Scientist: The target is the bacterial acyl carrier protein AcpP: MSDTAERVKKIVIEHLGVDADKVTEQASFIDDLGADSLDTVELVMAFEEEFGVEIPDDAAETILTVGDAVKYIDKASA

The starting minibinder is: SNLSEGEKRRYYAIIDREQEKASRAMYKRLAVIMRKQAEVRARGEGGANQAELAELNAQEKALVKEAFAIFRRLMDMRRAL

Predicted structure:
């Protein structure tokens, strides 16, 4: 698991209160981790703050899984 | 800075309260939308049900957009202190 993936996982655990073993890269925030759409707003803003990246609203719409978040952040951080 | 540490703490508390109030209001609105979405989905597929679900999905998307705007504004206010 990459450094980005580990930091994303920690944020997800903290914000959603889920078990660490459920936070896989394939896990859907809504379908697998119990987030609603406002929880995803809070997650996106937490990712922006942690990684110093901007995630415009239309990009945020494409971030549905933990892996989606990691891929976006890695690309935006490059 | 013109603000004392005590004044900054007071303004942070005000902003936190406003964010908590806004969050509660938005979660109440989301709960209504989600309950209606569940009811429409339970009725099965049909032209009228599909149109009603599309409208509810649009309402949810609009609420999400509003949430980004409000919470980012509150974050900007914190950063200005």
């Amino acid at each position: 698991m990459s450094d980005t993936a580990e930091r994303v996982k920690k944020i997800v655990i903290e914000h959603l209160g889920v078990d660490a073993d459920k936070v896989t890269e394939q896990a859907s925030f809504i379908d697998d981790l119990g987030a609603d759409s406002l929880d995803t707003v809070e997650l996106v803003m937490a990712f922006e703050e942690e990684f110093g990246v901007e995630i415009p609203d239309d990009a945020a719409e494409t971030i549905l899984t933990v892996g989606d978040a990691v891929k976006y952040i890695d690309k935006a951080s490059a | 800075s013109n603000l004392s540490e005590g004044e900054k703490r007071r303004y942070y508390a005000i902003i936190d309260r406003e964010q908590e109030k806004a969050s509660r209001a938005m979660y109440k609105r989301l709960a209504v939308i989600m309950r209606k979405q569940a009811e429409v989905r339970a009725r099965g597929e049909g032209g009228a049900n599909q149109a009603e679900l599309a409208e509810l999905n649009a309402q949810e998307k609009a609420l999400v957009k509003e949430a980004f705007a409000i919470f980012r504004r509150l974050m900007d206010m914190r950063r200005a202190l």

All structures and binding changes here come from a prediction model, not from lab measurements.

The first mutant is L30V with R72Y. What do those binder residues touch, and what happens?

Colleague: Leu30, on helix 1, rests against target Asp36 and Leu38. Arg72, on helix 2, contacts target Met45, forms salt bridges with Glu48 and Asp57, and hydrogen-bonds to the Ile55 backbone. The mutant is predicted to bind far worse. No reliable pose emerges, possibly because tyrosine cannot replace the salt bridges.

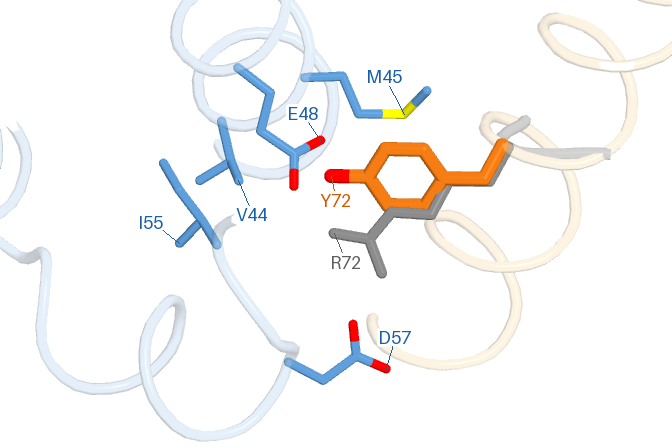
R72Y overlaid on the reference pose near target Glu48 and Asp57, with the old side chain gray, the new one orange and target residues blue. Each close-up shows one of several predicted models, with close polar atoms joined by dashes; a bond that most other predictions lack is treated as absent in the text.

Scientist: What about F68P with R72L?

Colleague: Arg72 changes along with Phe68, which sits on helix 2 among target Val41, Val44, Met45, Asp57 and Ala60. This comes out far behind in the prediction, with no dependable placement. Proline may distort the helix, and leucine has no charge to offer.

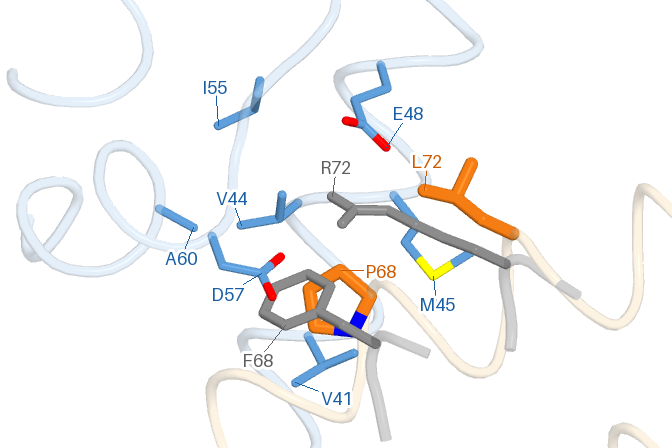
F68P and R72L overlaid on the reference pose near target Val41, Met45 and Asp57.

Scientist: And A67G with R72G?

Colleague: Here Arg72 is replaced together with Ala67, which touches target Val41. Predicted binding weakens sharply, and the pose is uncertain. Glycines remove both side chains and probably loosen helix 2.

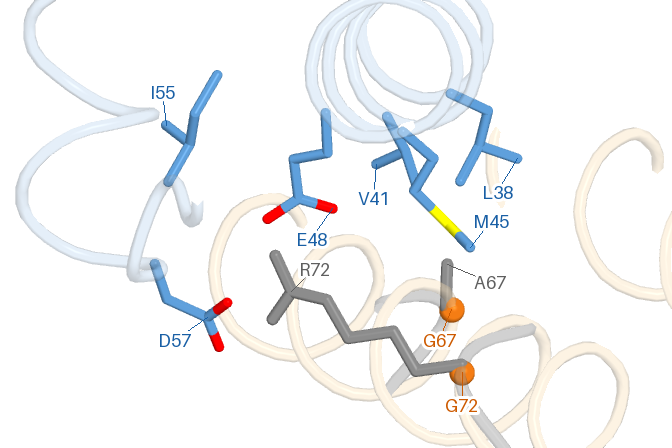
A67G and R72G overlaid on the reference pose near target Val41, Glu48 and Asp57.

Scientist: How does K61D with L63I fare?

Colleague: These helix 2 residues only graze target Glu61 and Leu38, respectively. The pair is predicted to be strongly deleterious. No convincing complex forms, which such slight contacts don't explain, though aspartate might be repelled by the acidic target.

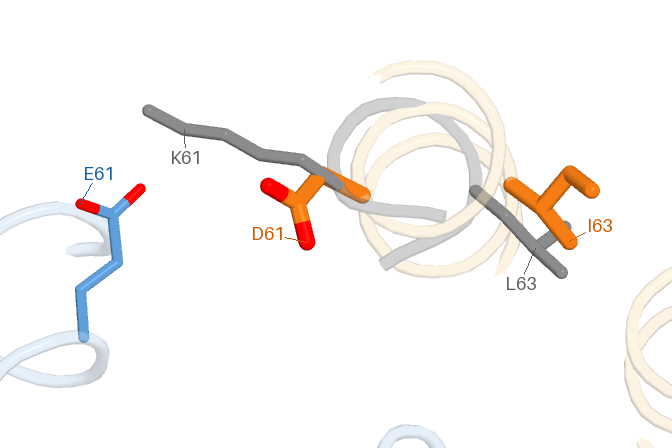
K61D and L63I overlaid on the reference pose near target Glu61.

Scientist: What happens with Y27W and F68K?

Colleague: Tyr27, on helix 1, lies against target Leu38 and hydrogen-bonds to Asp39, while binder Phe68 covers the nonpolar patch around target Val41. Predicted binding is greatly diminished. Tryptophan hydrogen-bonds to target Asp36 and touches Leu38, Asp39 and Glu42. Lysine keeps target Val41 and pairs with Asp57, but binder Arg72 loses its bonds to target Asp57 and Ile55. Lost ring packing and a disturbed arginine may both contribute.

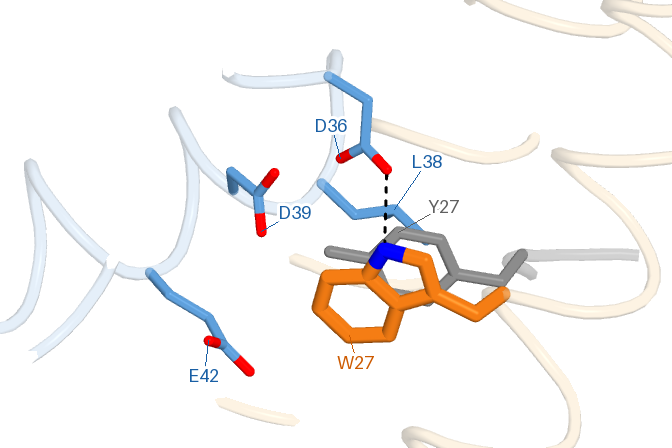
Y27W beside target Asp36, Leu38, Asp39 and Glu42.

Scientist: And Y27H with F71Y?

Colleague: Tyr27 changes again, now with helix 2's Phe71, which contacts target Val41 and Met45. This mutant comes out ahead in the prediction and becomes the reference. Histidine keeps target Leu38 but drops the Asp39 hydrogen bonds, and tyrosine packs as phenylalanine does, so the contacts don't explain the gain.

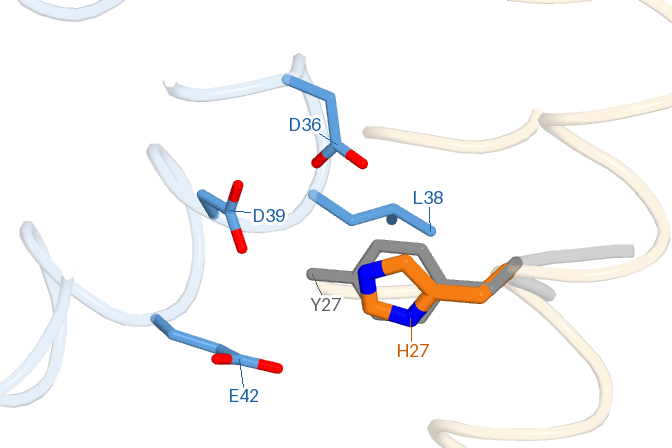
Y27H beside target Leu38 and Asp39.

Scientist: From there, what do H27K and M75R do?

Colleague: His27 touches target Leu38, and Met75, on helix 2, touches target Met45. Together the mutations are predicted to strengthen binding, and both join the reference. Those contacts remain, while lysine adds salt bridges to target Asp36 and Asp39, and arginine adds one to Glu48. Long, positive side chains probably suit nonpolar spots bordered by acids, though neither mutation can be credited alone.

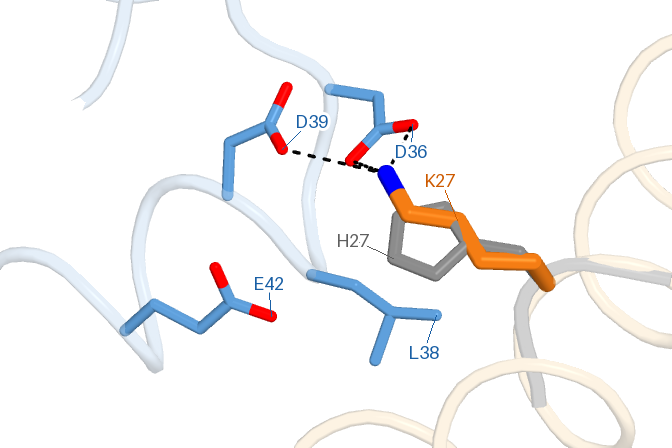
H27K beside target Asp36, Leu38 and Asp39.

Scientist: What about E60Y with R79K?

Colleague: On helix 2, Glu60 hydrogen-bonds to target Ser37, and Arg79 pairs with target Glu49. The mutant is predicted to bind much worse. Both interactions survive, but the binder loses its salt bridges to target Asp39 and Glu61, and its Leu30 leaves target Leu38. The bulky tyrosine may shift the fit.

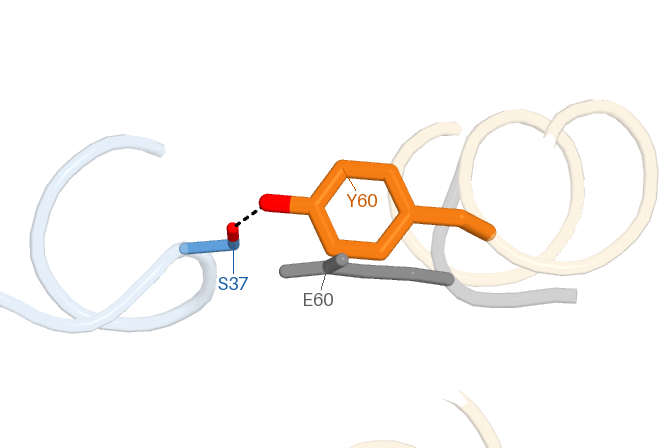
E60Y beside target Ser37.

Scientist: And K61M with R75L?

Colleague: In the reference, Lys61 forms a salt bridge with target Glu61, and Arg75 engages target Met45 and Glu48. The change is predicted to be deleterious. Leucine still touches Met45, but both bridges go, as does binder Arg79's. New hydrogen bonds to target Glu42 apparently cannot compensate.

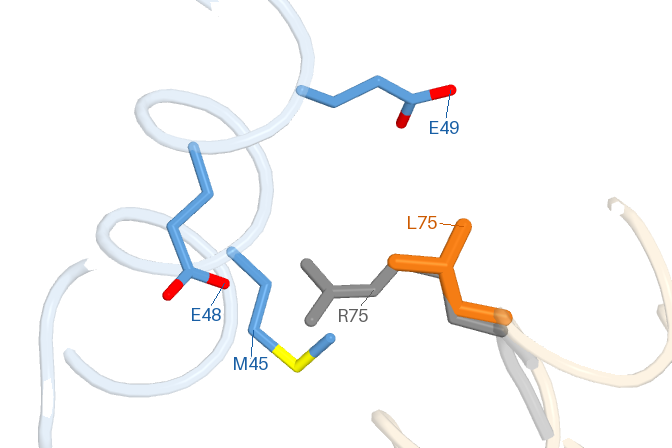
R75L beside target Met45, Glu48 and Glu49.

Scientist: How about L30F with R72L?

Colleague: Leu30 meets target Asp36 and Leu38, and Arg72 bridges target Glu48 and Asp57. Predicted binding falls steeply, leaving no trustworthy pose. Every Arg72 replacement shares that result, suggesting an anchoring role, although each comes with another mutation.

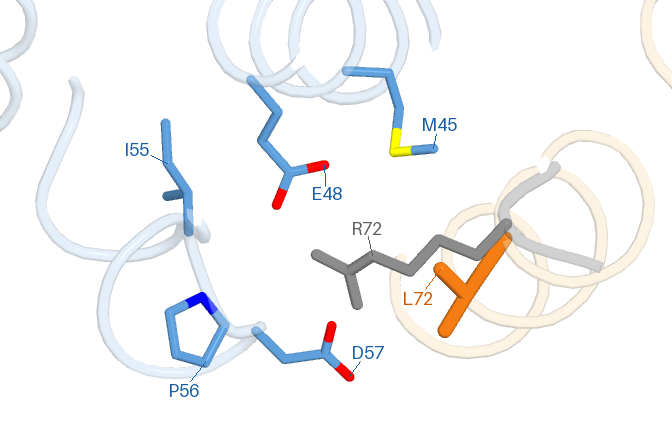
R72L overlaid on the reference pose near target Met45, Glu48 and Asp57.

Scientist: What do E60A and F68Y give?

Colleague: Glu60 bonds to target Ser37, and binder Phe68 occupies the nonpolar patch. This one comes out behind in the prediction. Tyrosine retains the ring's contacts, while alanine has no stable partner. The cost could be the missing hydrogen bond, a partly buried hydroxyl, or both.

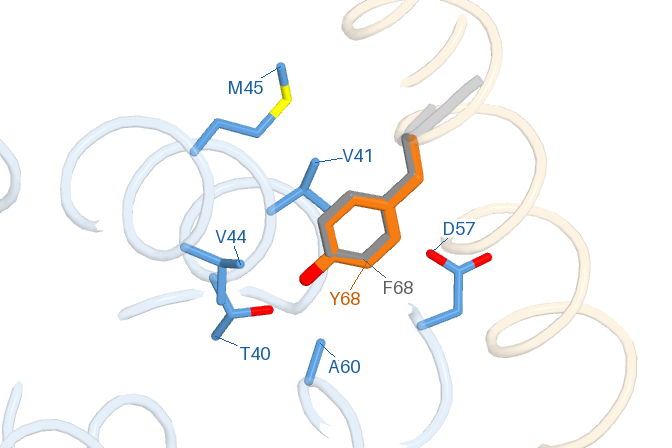
F68Y among target Val41, Val44, Met45, Asp57 and Ala60.

Scientist: And V64Y with R79N?

Colleague: Val64, on helix 2, touches target Ser37, and Arg79 pairs with target Glu49. The mutations are predicted to weaken binding. Tyrosine additionally reaches target Val41 and Glu61, but asparagine loses the salt bridge, which may outweigh the extra packing.

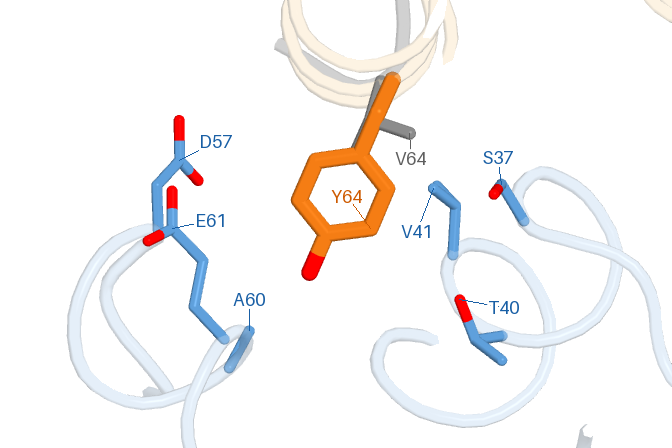
V64Y beside target Ser37, Val41 and Glu61.

Scientist: What about K27W with Y71V?

Colleague: Lys27 bridges target Asp36 and Asp39, and Tyr71 covers target Val41 and Met45. This pair is predicted to diminish binding. Tryptophan touches target Asp36 and Leu38 without salt bridges. Valine keeps only Met45, a contact that binder Phe68 now loses. Both charge pairing and packing seem to suffer.

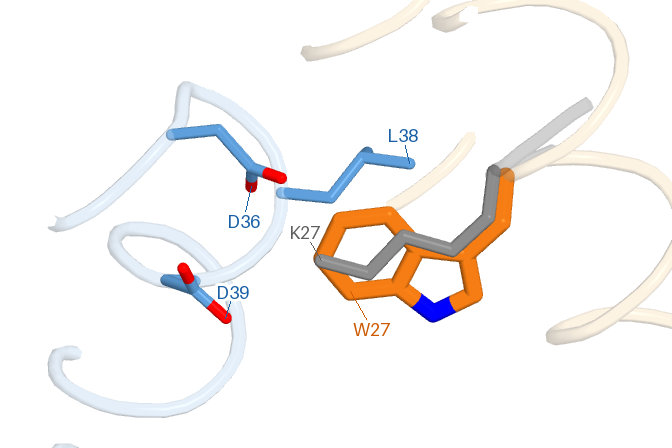
K27W beside target Asp36, Leu38 and Asp39.

Scientist: How does K27E with E60Y do?

Colleague: Lys27 holds those same two aspartates, and Glu60 holds target Ser37. The prediction puts this mutant far behind. Tyrosine keeps the Ser37 hydrogen bond, but glutamate brings a negative charge close to target Asp36. Repulsion is plausible, though E60Y also appears in another large predicted drop.

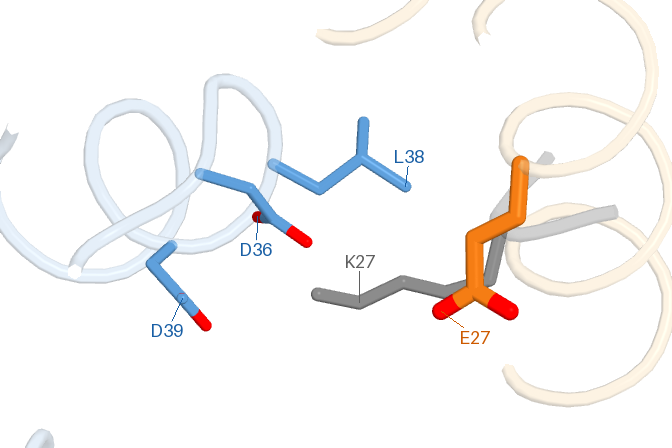
K27E beside target Asp36, Leu38 and Asp39.

Scientist: And M26I with F68I?

Colleague: Met26, on helix 1, just brushes target Leu38, while binder Phe68 spans the nonpolar patch. Binding is predicted to be much weaker. Binder Ile26 settles against target Leu38, but Ile68 reaches only target Val41. The smaller, branched side chain probably cannot fill the ring's place.

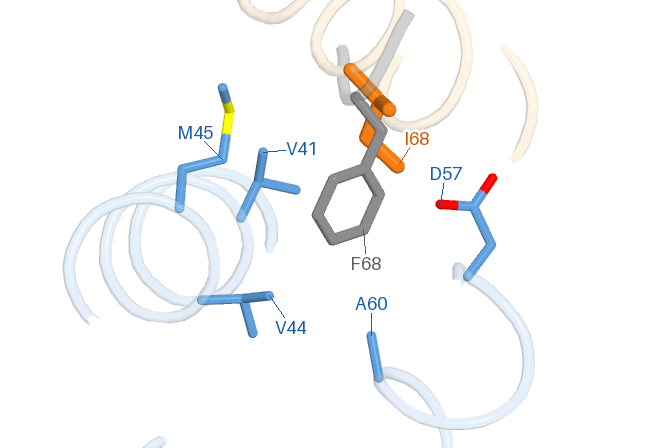
F68I among target Val41, Val44, Met45, Asp57 and Ala60.

Scientist: What about M26W with E60N?

Colleague: Again Met26 scarcely meets target Leu38, and Glu60 bonds to target Ser37. The mutant is predicted to bind far worse. Tryptophan contacts both target residues and asparagine keeps the hydrogen bond, but binder Lys27, Leu30 and Val64 lose target Asp39, Leu38 and Ser37, respectively. The large ring may crowd its neighbors out.

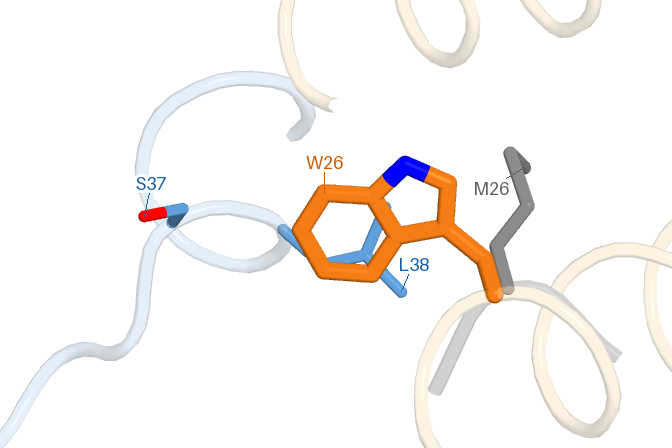
M26W beside target Ser37 and Leu38.

Scientist: Which design is best overall?

Colleague: The reference carrying Y27K, F71Y and M75R, which has a confidently modelled interface and is predicted to bind far better than the start: SNLSEGEKRRYYAIIDREQEKASRAMKKRLAVIMRKQAEVRARGEGGANQAELAELNAQEKALVKEAFAIYRRLRDMRRAL

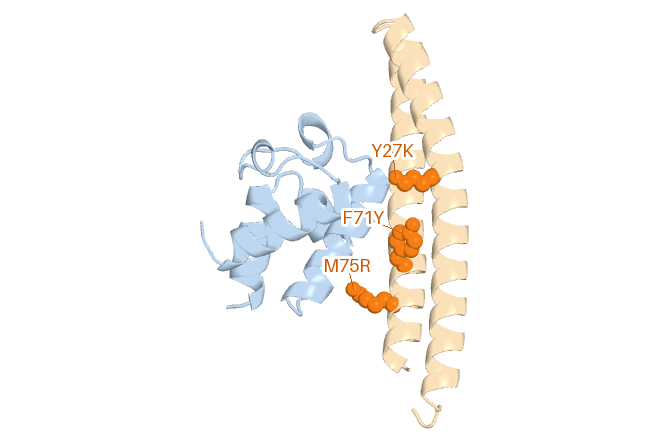
The final complex, with the target pale blue, the binder pale orange and the Y27K, F71Y and M75R side chains as orange spheres.

Scientist: So what does AcpP want from a binder?

Colleague: The predictions favor a nonpolar center ringed by positive charge, although paired mutations leave each residue's role an inference. At the center, the binder's aromatic Phe68 and Tyr71 cover target Val41 and Met45, with its Leu30 on nearby target Leu38. Around them, long basic side chains meet acids: Arg72 with target Glu48 and Asp57, Lys27 with target Asp36 and Asp39, Arg75 with target Glu48, Arg79 with target Glu49, and Lys61 with target Glu61. The binder's Glu60 is also favored, bonding to target Ser37.

The predictions disfavor replacing binder Arg72 or Phe68, neutralizing or reversing the positive charges, putting glycine or proline in helix 2, and adding bulky rings at binder positions 26 or 60, where local contacts can survive while others are lost.